An arginine sits amid the greasy side chains of one helical surface on the DUF4065 domain-containing protein, offering a binder both a long stalk to lean on and a positive charge to pair with. That surface is the target here, and the binder is a 64-residue miniprotein that meets it with two helices.

Target sequence: MIELASHIVDLSLEHKKYIYQLQLQKITYYTVLQGLKLNLIDKDTLKELYKYESGRFTPSRYGPRSEIIFLRYCVFGAERIFTNSFNNSYLRDMDFSHLNSIILPLLEEQTMDLCRKSMKNPIFEERFKDNKELSIEDIFELSEKYSDLK

Starting binder: NEELDVLRAMLADDRDNLAFYRRELAGARDPRSPAARPDRRRIGNLKHAIRLLKEAIAKVERAL

Co-folded model of the target and the binder:
Amino acid sequence: MIELASHIVDLSLEHKKYIYQLQLQKITYYTVLQGLKLNLIDKDTLKELYKYESGRFTPSRYGPRSEIIFLRYCVFGAERIFTNSFNNSYLRDMDFSHLNSIILPLLEEQTMDLCRKSMKNPIFEERFKDNKELSIEDIFELSEKYSDLK
Amino acid sequence: NEELDVLRAMLADDRDNLAFYRRELAGARDPRSPAARPDRRRIGNLKHAIRLLKEAIAKVERAL
Repeated sequence: MIELASHIVDLSLEHKKYIYQLQLQKITYYTVLQGLKLNLIDKDTLKELYKYESGRFTPSRYGPRSEIIFLRYCVFGAERIFTNSFNNSYLRDMDFSHLNSIILPLLEEQTMDLCRKSMKNPIFEERFKDNKELSIEDIFELSEKYSDLK
Repeated sequence: NEELDVLRAMLADDRDNLAFYRRELAGARDPRSPAARPDRRRIGNLKHAIRLLKEAIAKVERAL
């Protein structure tokens, strides 16, 4: 998960679209859902993104959230992420350049709209009530039913 | 353990960044001024991140 978030931050900086940590969380989440829907992310790639427990999406007050993304980018607090100075030498070698066509439109979305949409489904509501992570099976269903942002 | 290696590396980066911002604040003409507020906030955010990273590392270590 952190490898995808790092790619999204790099792409945001390249396009001078400085984003917040909460915005990064939502863009990462919808990149996974839309990537799966469009067959740009396969099941094996999703399994790699879900390999680290801290990388998995869990319910929060503002929708699905990945702990490892928070741990890396919380240093910016309420500020925009203006650098990606994290040492990438220990990150897995994953190429997400084929996802840029999904990511770039997501940079233009309003963060609170993404938050509200990410919570407005029965899968999120049930996991929020039981305080459990979104499973790989949940992510597939969310991708099919709740990935469209029209 | 790959996850543990990542979390430990993030902890090391945050400790280095905390040391950097502490030096920046110590060199400020007035560390309590509005001009030093960004450094104070980053120090606070880094301390919080370091606590959470230690907890996440301990959780992964217990699962081994």

The arginine is the target's R72, and its neighbours include I68, F70, L71 and V75. Every structure and binding change below is a computer prediction, not an experimental observation.

## Mutant 1: M10->F

The binder's M10, on helix 1, rests against target I68, L71 and R72. With phenylalanine there, the design ranks higher, and the substitution is kept. F10 holds on to I68 and R72 and trades L71 for I2, while binder L7 eases off I68. A rigid ring probably fills this hollow better than a flexible chain.

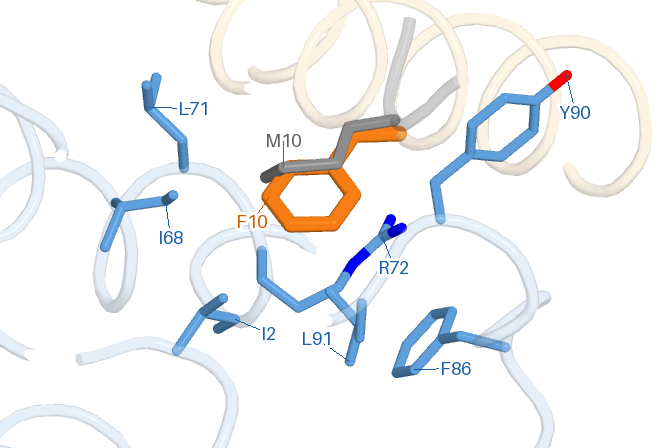
M10->F beside target I2, I68, L71 and R72, with the old side chain gray, the new one orange and target residues blue. The close-ups each come from a single predicted structure, whose polar contacts are dashed; the text follows the consensus of the predictions, so the two can differ.

## Mutant 2: E3->I and F10->Y

Binder E3 leans on target Y52 and hydrogen-bonds to S54, while F10 touches I2, I68 and R72. The predicted effect is strongly negative. I3 keeps Y52 but cannot make the hydrogen bonds, and Y10 loses I2, perhaps because its hydroxyl suits a greasy hollow poorly. Either change could be responsible.

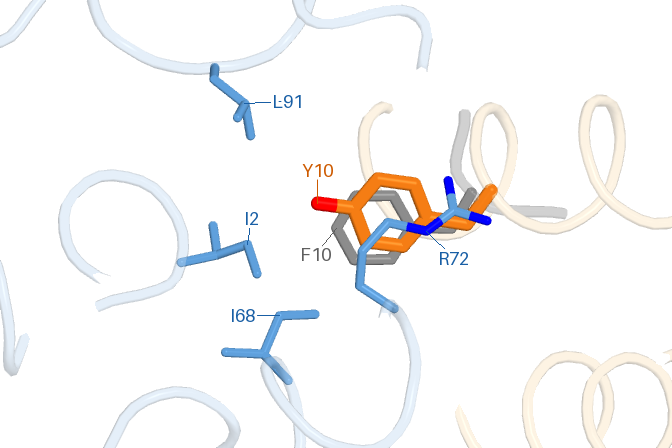
F10->Y among target I2, I68, R72 and L91.

## Mutant 3: A9->G and L46->Y

Binder A9 contacts target Y90, and L46, on helix 2, contacts V75. This mutant ranks higher, so both substitutions carry forward. Y46 still sits on V75, G9 only grazes Y90, and binder D5 loosens from Y90 too. These contacts do not explain the gain.

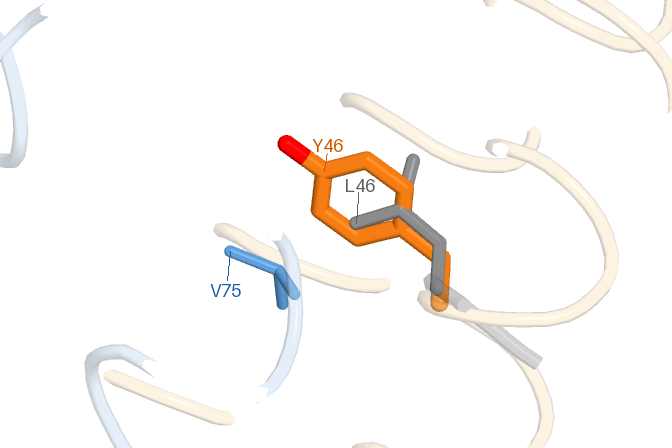
L46->Y next to target V75.

## Mutant 4: E3->S and N45->F

Both original residues hydrogen-bond to the target's backbone, E3 at E53 and S54, and N45 at V75. The modelled interaction gets much weaker. S3 retains only Y52, while F45 spreads across V75, F76 and G77. The added surface apparently cannot repay the hydrogen bonds lost at both positions.

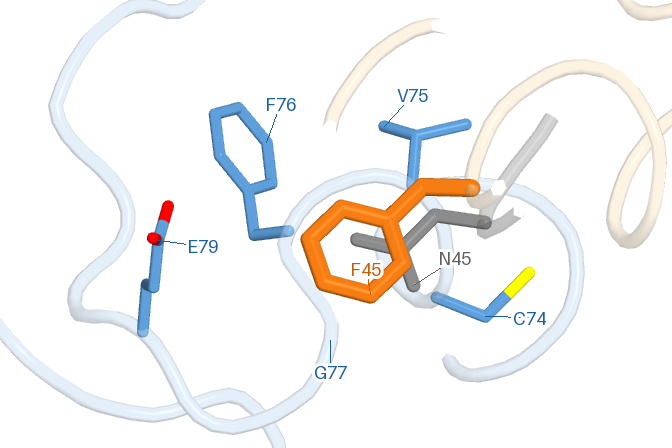
N45->F beside target V75, F76 and G77.

## Mutant 5: L7->Q

Binder L7 only brushes target I68 and L71. Glutamine here ranks far lower than the best design so far. Q7 makes similarly faint contact, but binder D13 swaps its hydrogen bond to target N87 for one to Y90, and binder D14 loses its salt bridge to R72. Leucine may help seat the helix, a role its sparse contacts would conceal.

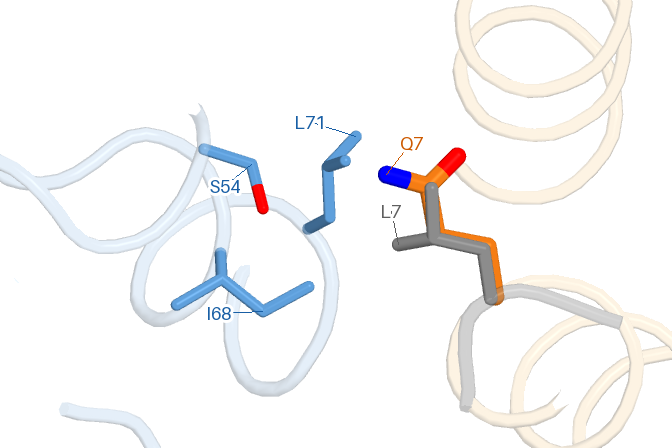
L7->Q near target S54, I68 and L71.

## Mutant 6: E3->K and L52->F

Binder E3 engages target Y52, E53 and S54, and binder L52 lies against F70. The pair has a negative predicted effect. F52 still meets F70, but K3 makes none of glutamate's hydrogen bonds, and binder N45 loses its bond to V75. One plausible cause is that lysine's side chain cannot accept hydrogen bonds.

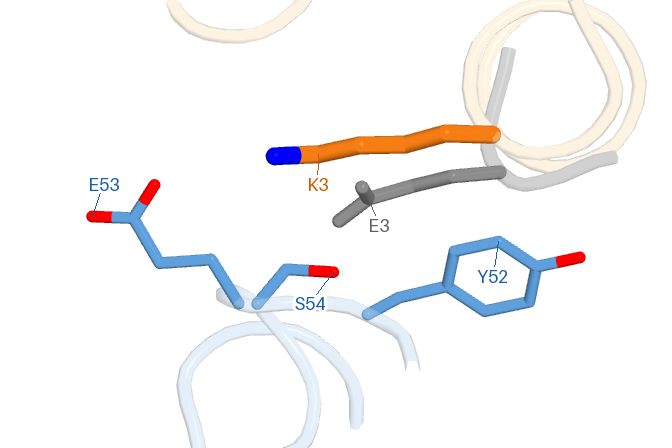
E3->K alongside target Y52, E53 and S54.

## Mutant 7: F10->Q and L52->I

Binder F10 nestles among target I2, I68 and R72, with L52 on F70. The mutant ranks far lower. Its position on the target is too uncertain for contacts to be read. Losing the ring is a likely cause, though isoleucine may contribute.

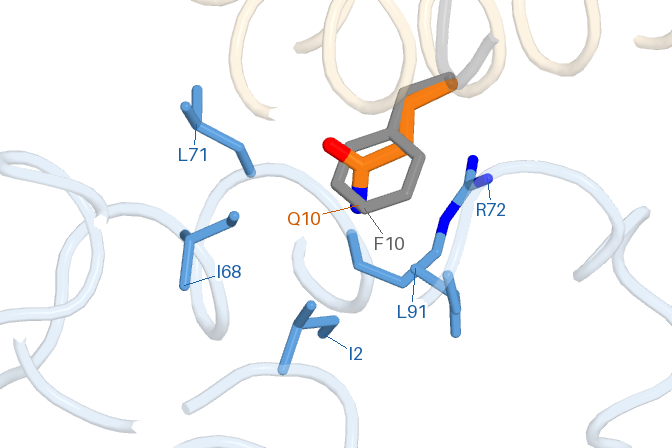
F10->Q laid onto the earlier design's pose, near target I2, I68, L71 and R72.

## Mutant 8: F10->R and N45->S

This pair changes the same ring, beside target R72, and binder N45, which bonds to V75's backbone. Predicted binding weakens sharply, and again no reliable arrangement emerges. Arginine would bring positive charge near R72, and serine may be too short to reach V75.

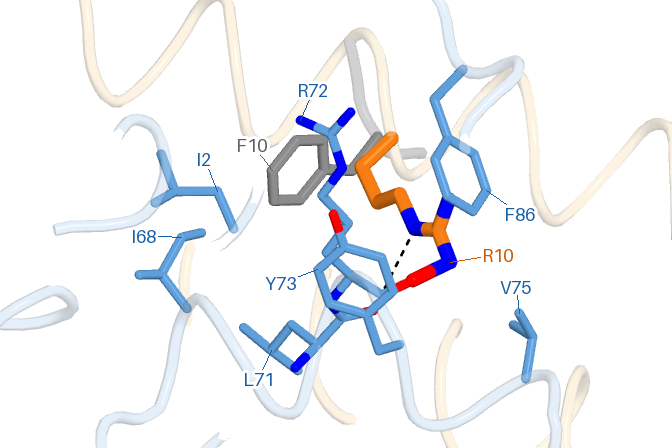
F10->R with target I2, I68, L71 and R72.

## Mutant 9: E3->A and V6->T

Binder E3 bonds to target E53 and S54, while V6 fits among Y52, Y90 and L91. Together the substitutions rank lower. A3 touches only Y52, and T6 only Y90, so lost hydrogen bonds and poorer hydrophobic packing may both count.

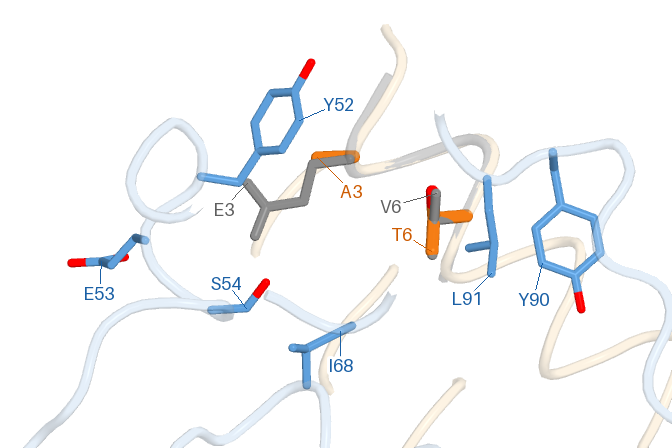
V6->T and E3->A near target Y52, S54, Y90 and L91.

## Mutant 10: K47->E

Binder K47 has no lasting contact with the target. Reversing its charge leaves the ranking about level, and lysine stays. E47 finds no partner either, which probably explains the indifference.

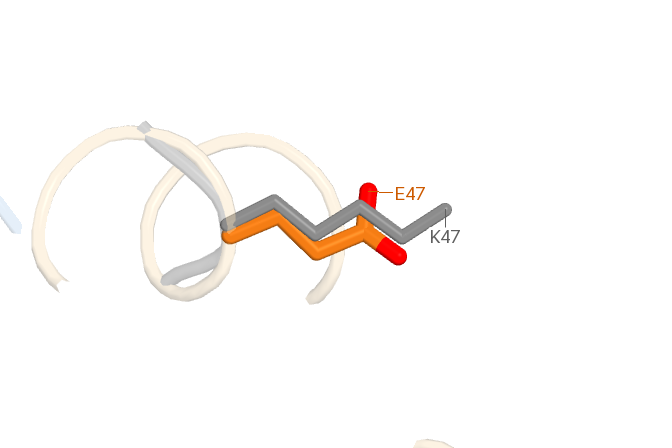
K47->E, with no target residue close enough to draw.

## Mutant 11: D5->Q

Binder D5 skims target Y90. The predicted effect is roughly neutral, and the substitution is not adopted. Q5 skims the same ring, suggesting that charge matters little at this edge.

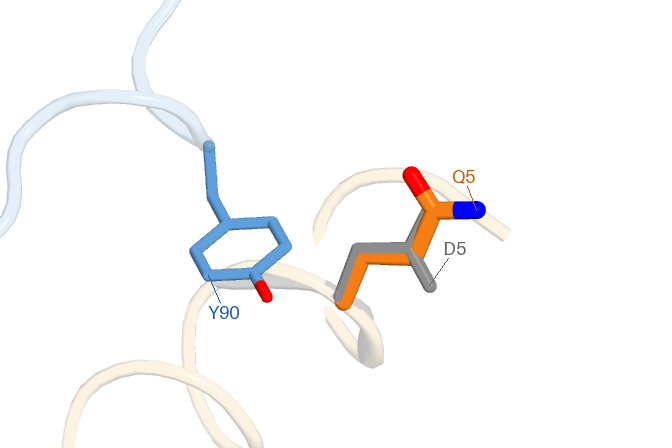
D5->Q beside target Y90.

## Mutant 12: D14->S and L52->D

Binder D14 forms a salt bridge with target R72, and L52 touches F70. The modelled interaction gets weaker. S14 gives up the bridge, D52 hardly reaches F70 or L71, and binder D13 loses its bond to N87. The cost could come from the broken ion pair, from a charge beside hydrophobic residues, or from both.

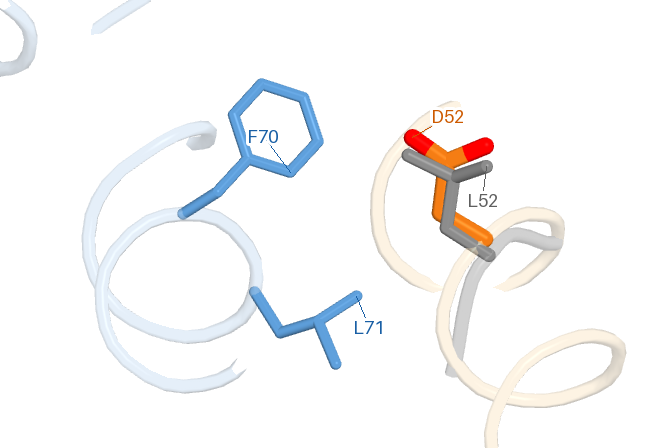
L52->D near target F70 and L71.

## Mutant 13: E3->D and R41->D

Binder E3 reaches the backbone of target E53 and S54, and R41 pairs with E79. This mutant ranks lower. D3 keeps Y52 and a bond to the S54 side chain but misses the backbone, presumably because it is one carbon shorter. D41 loses E79, so the blame cannot be pinned on either alone.

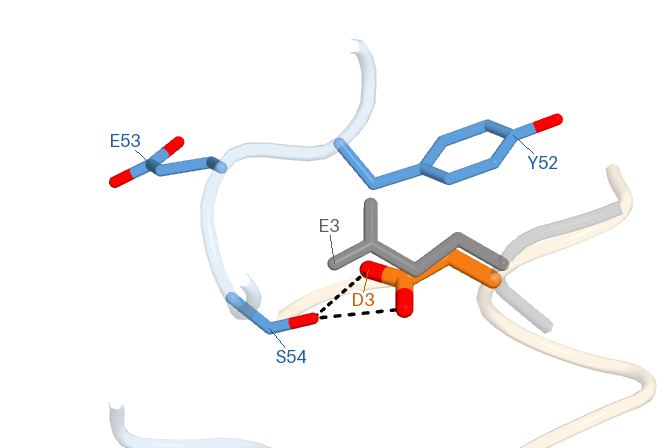
E3->D beside target Y52, E53 and S54.

## Mutant 14: E2->L

Binder E2 makes a salt bridge with target K51 and rests on Y52. Predicted binding is essentially unchanged, so glutamate remains. L2 keeps Y52 without the bridge, which suggests that this ion pair adds little.

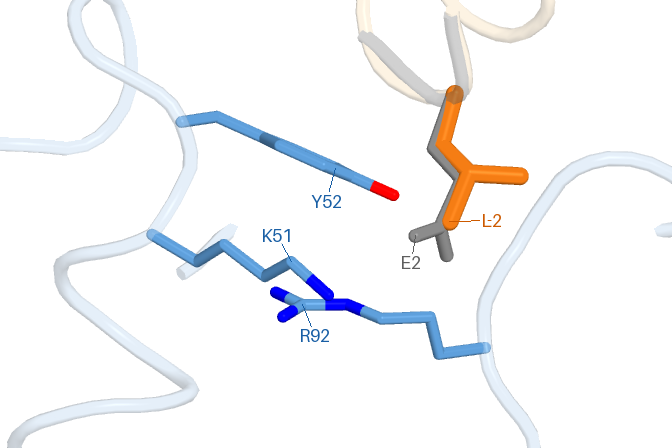
E2->L with target K51, Y52 and R92.

## Mutant 15: P38->L and L52->N

Binder P38 has no regular target partner, while L52 sits against F70. The predicted effect is positive, making this the best design so far. L38 grazes target E79, and N52 keeps F70. Elsewhere, binder F10 and D13 gain contacts with Y90, and A56 with L71. Removing proline may let helix 2 settle differently, but neither substitution is tested alone.

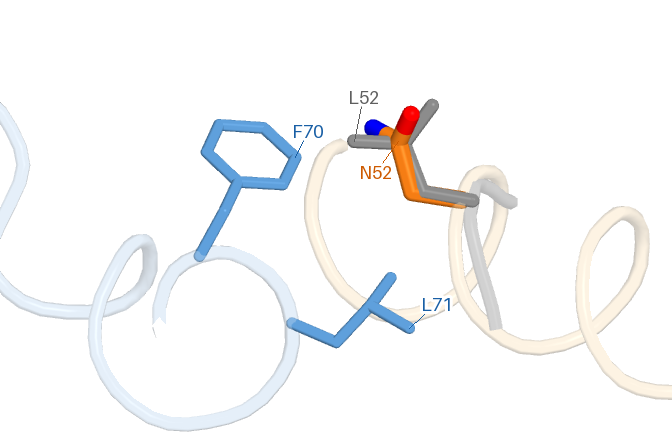
L52->N next to target F70 and L71.

## Mutant 16: F10->Y and Y46->L

Binder F10 now touches target I2, I68, L71, R72 and Y90, and Y46 touches V75. The result ranks far lower. L46 maintains V75, but Y10 keeps only R72 and Y90, and binder D13 loses its bond to N87. Both mutants carrying Y10 fare badly, which points toward the hydroxyl without isolating it.

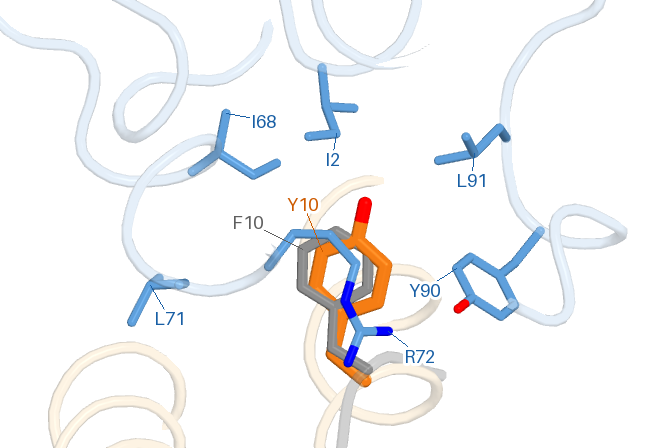
F10->Y among target I2, I68, L71, R72 and Y90.

## What the target wants

The best design overall is mutant 15, which ranks far higher than the start. It carries M10->F, A9->G, L46->Y, P38->L and L52->N.

Final binder: NEELDVLRGFLADDRDNLAFYRRELAGARDPRSPAARLDRRRIGNYKHAIRNLKEAIAKVERAL

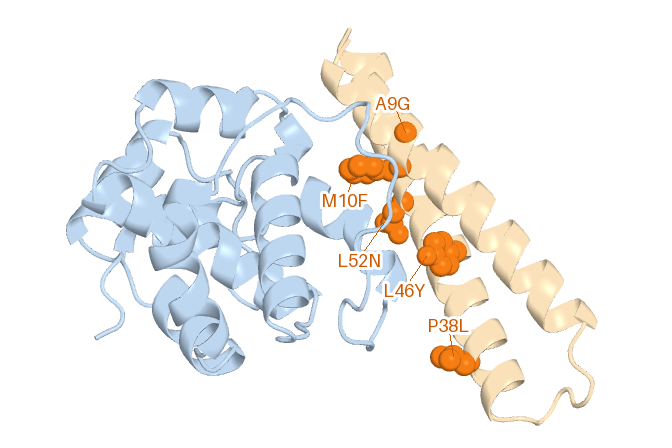
The final complex, with the target pale blue, the binder pale orange and side chains that differ from the start as orange spheres.

On the binder's first helix, the predictions favor phenylalanine at position 10, in the hydrophobic hollow beside target R72, and leucine over glutamine at 7. They also favor glutamate at 3, long enough to accept hydrogen bonds from the backbone around target S54. Valine at 6 and aspartates at 13 and 14, which pair with R72, complete that face.

On the second helix, the favored design bonds N45 to the backbone of target V75, rests Y46 on that valine and covers L71 with L53 and A56. Binder R42 and K59 meet the target's acidic E79 and E53. Position 52 accommodates leucine or, alongside L38, asparagine against target F70.

The predictions argue against polar or charged groups at binder position 10, even tyrosine's hydroxyl, and against giving up the hydrogen bonds at 3 and 45 or the salt bridges at 14 and 41. Those warnings come from paired substitutions, so they are less certain than the case for placing phenylalanine at 10 and keeping glutamine out of 7.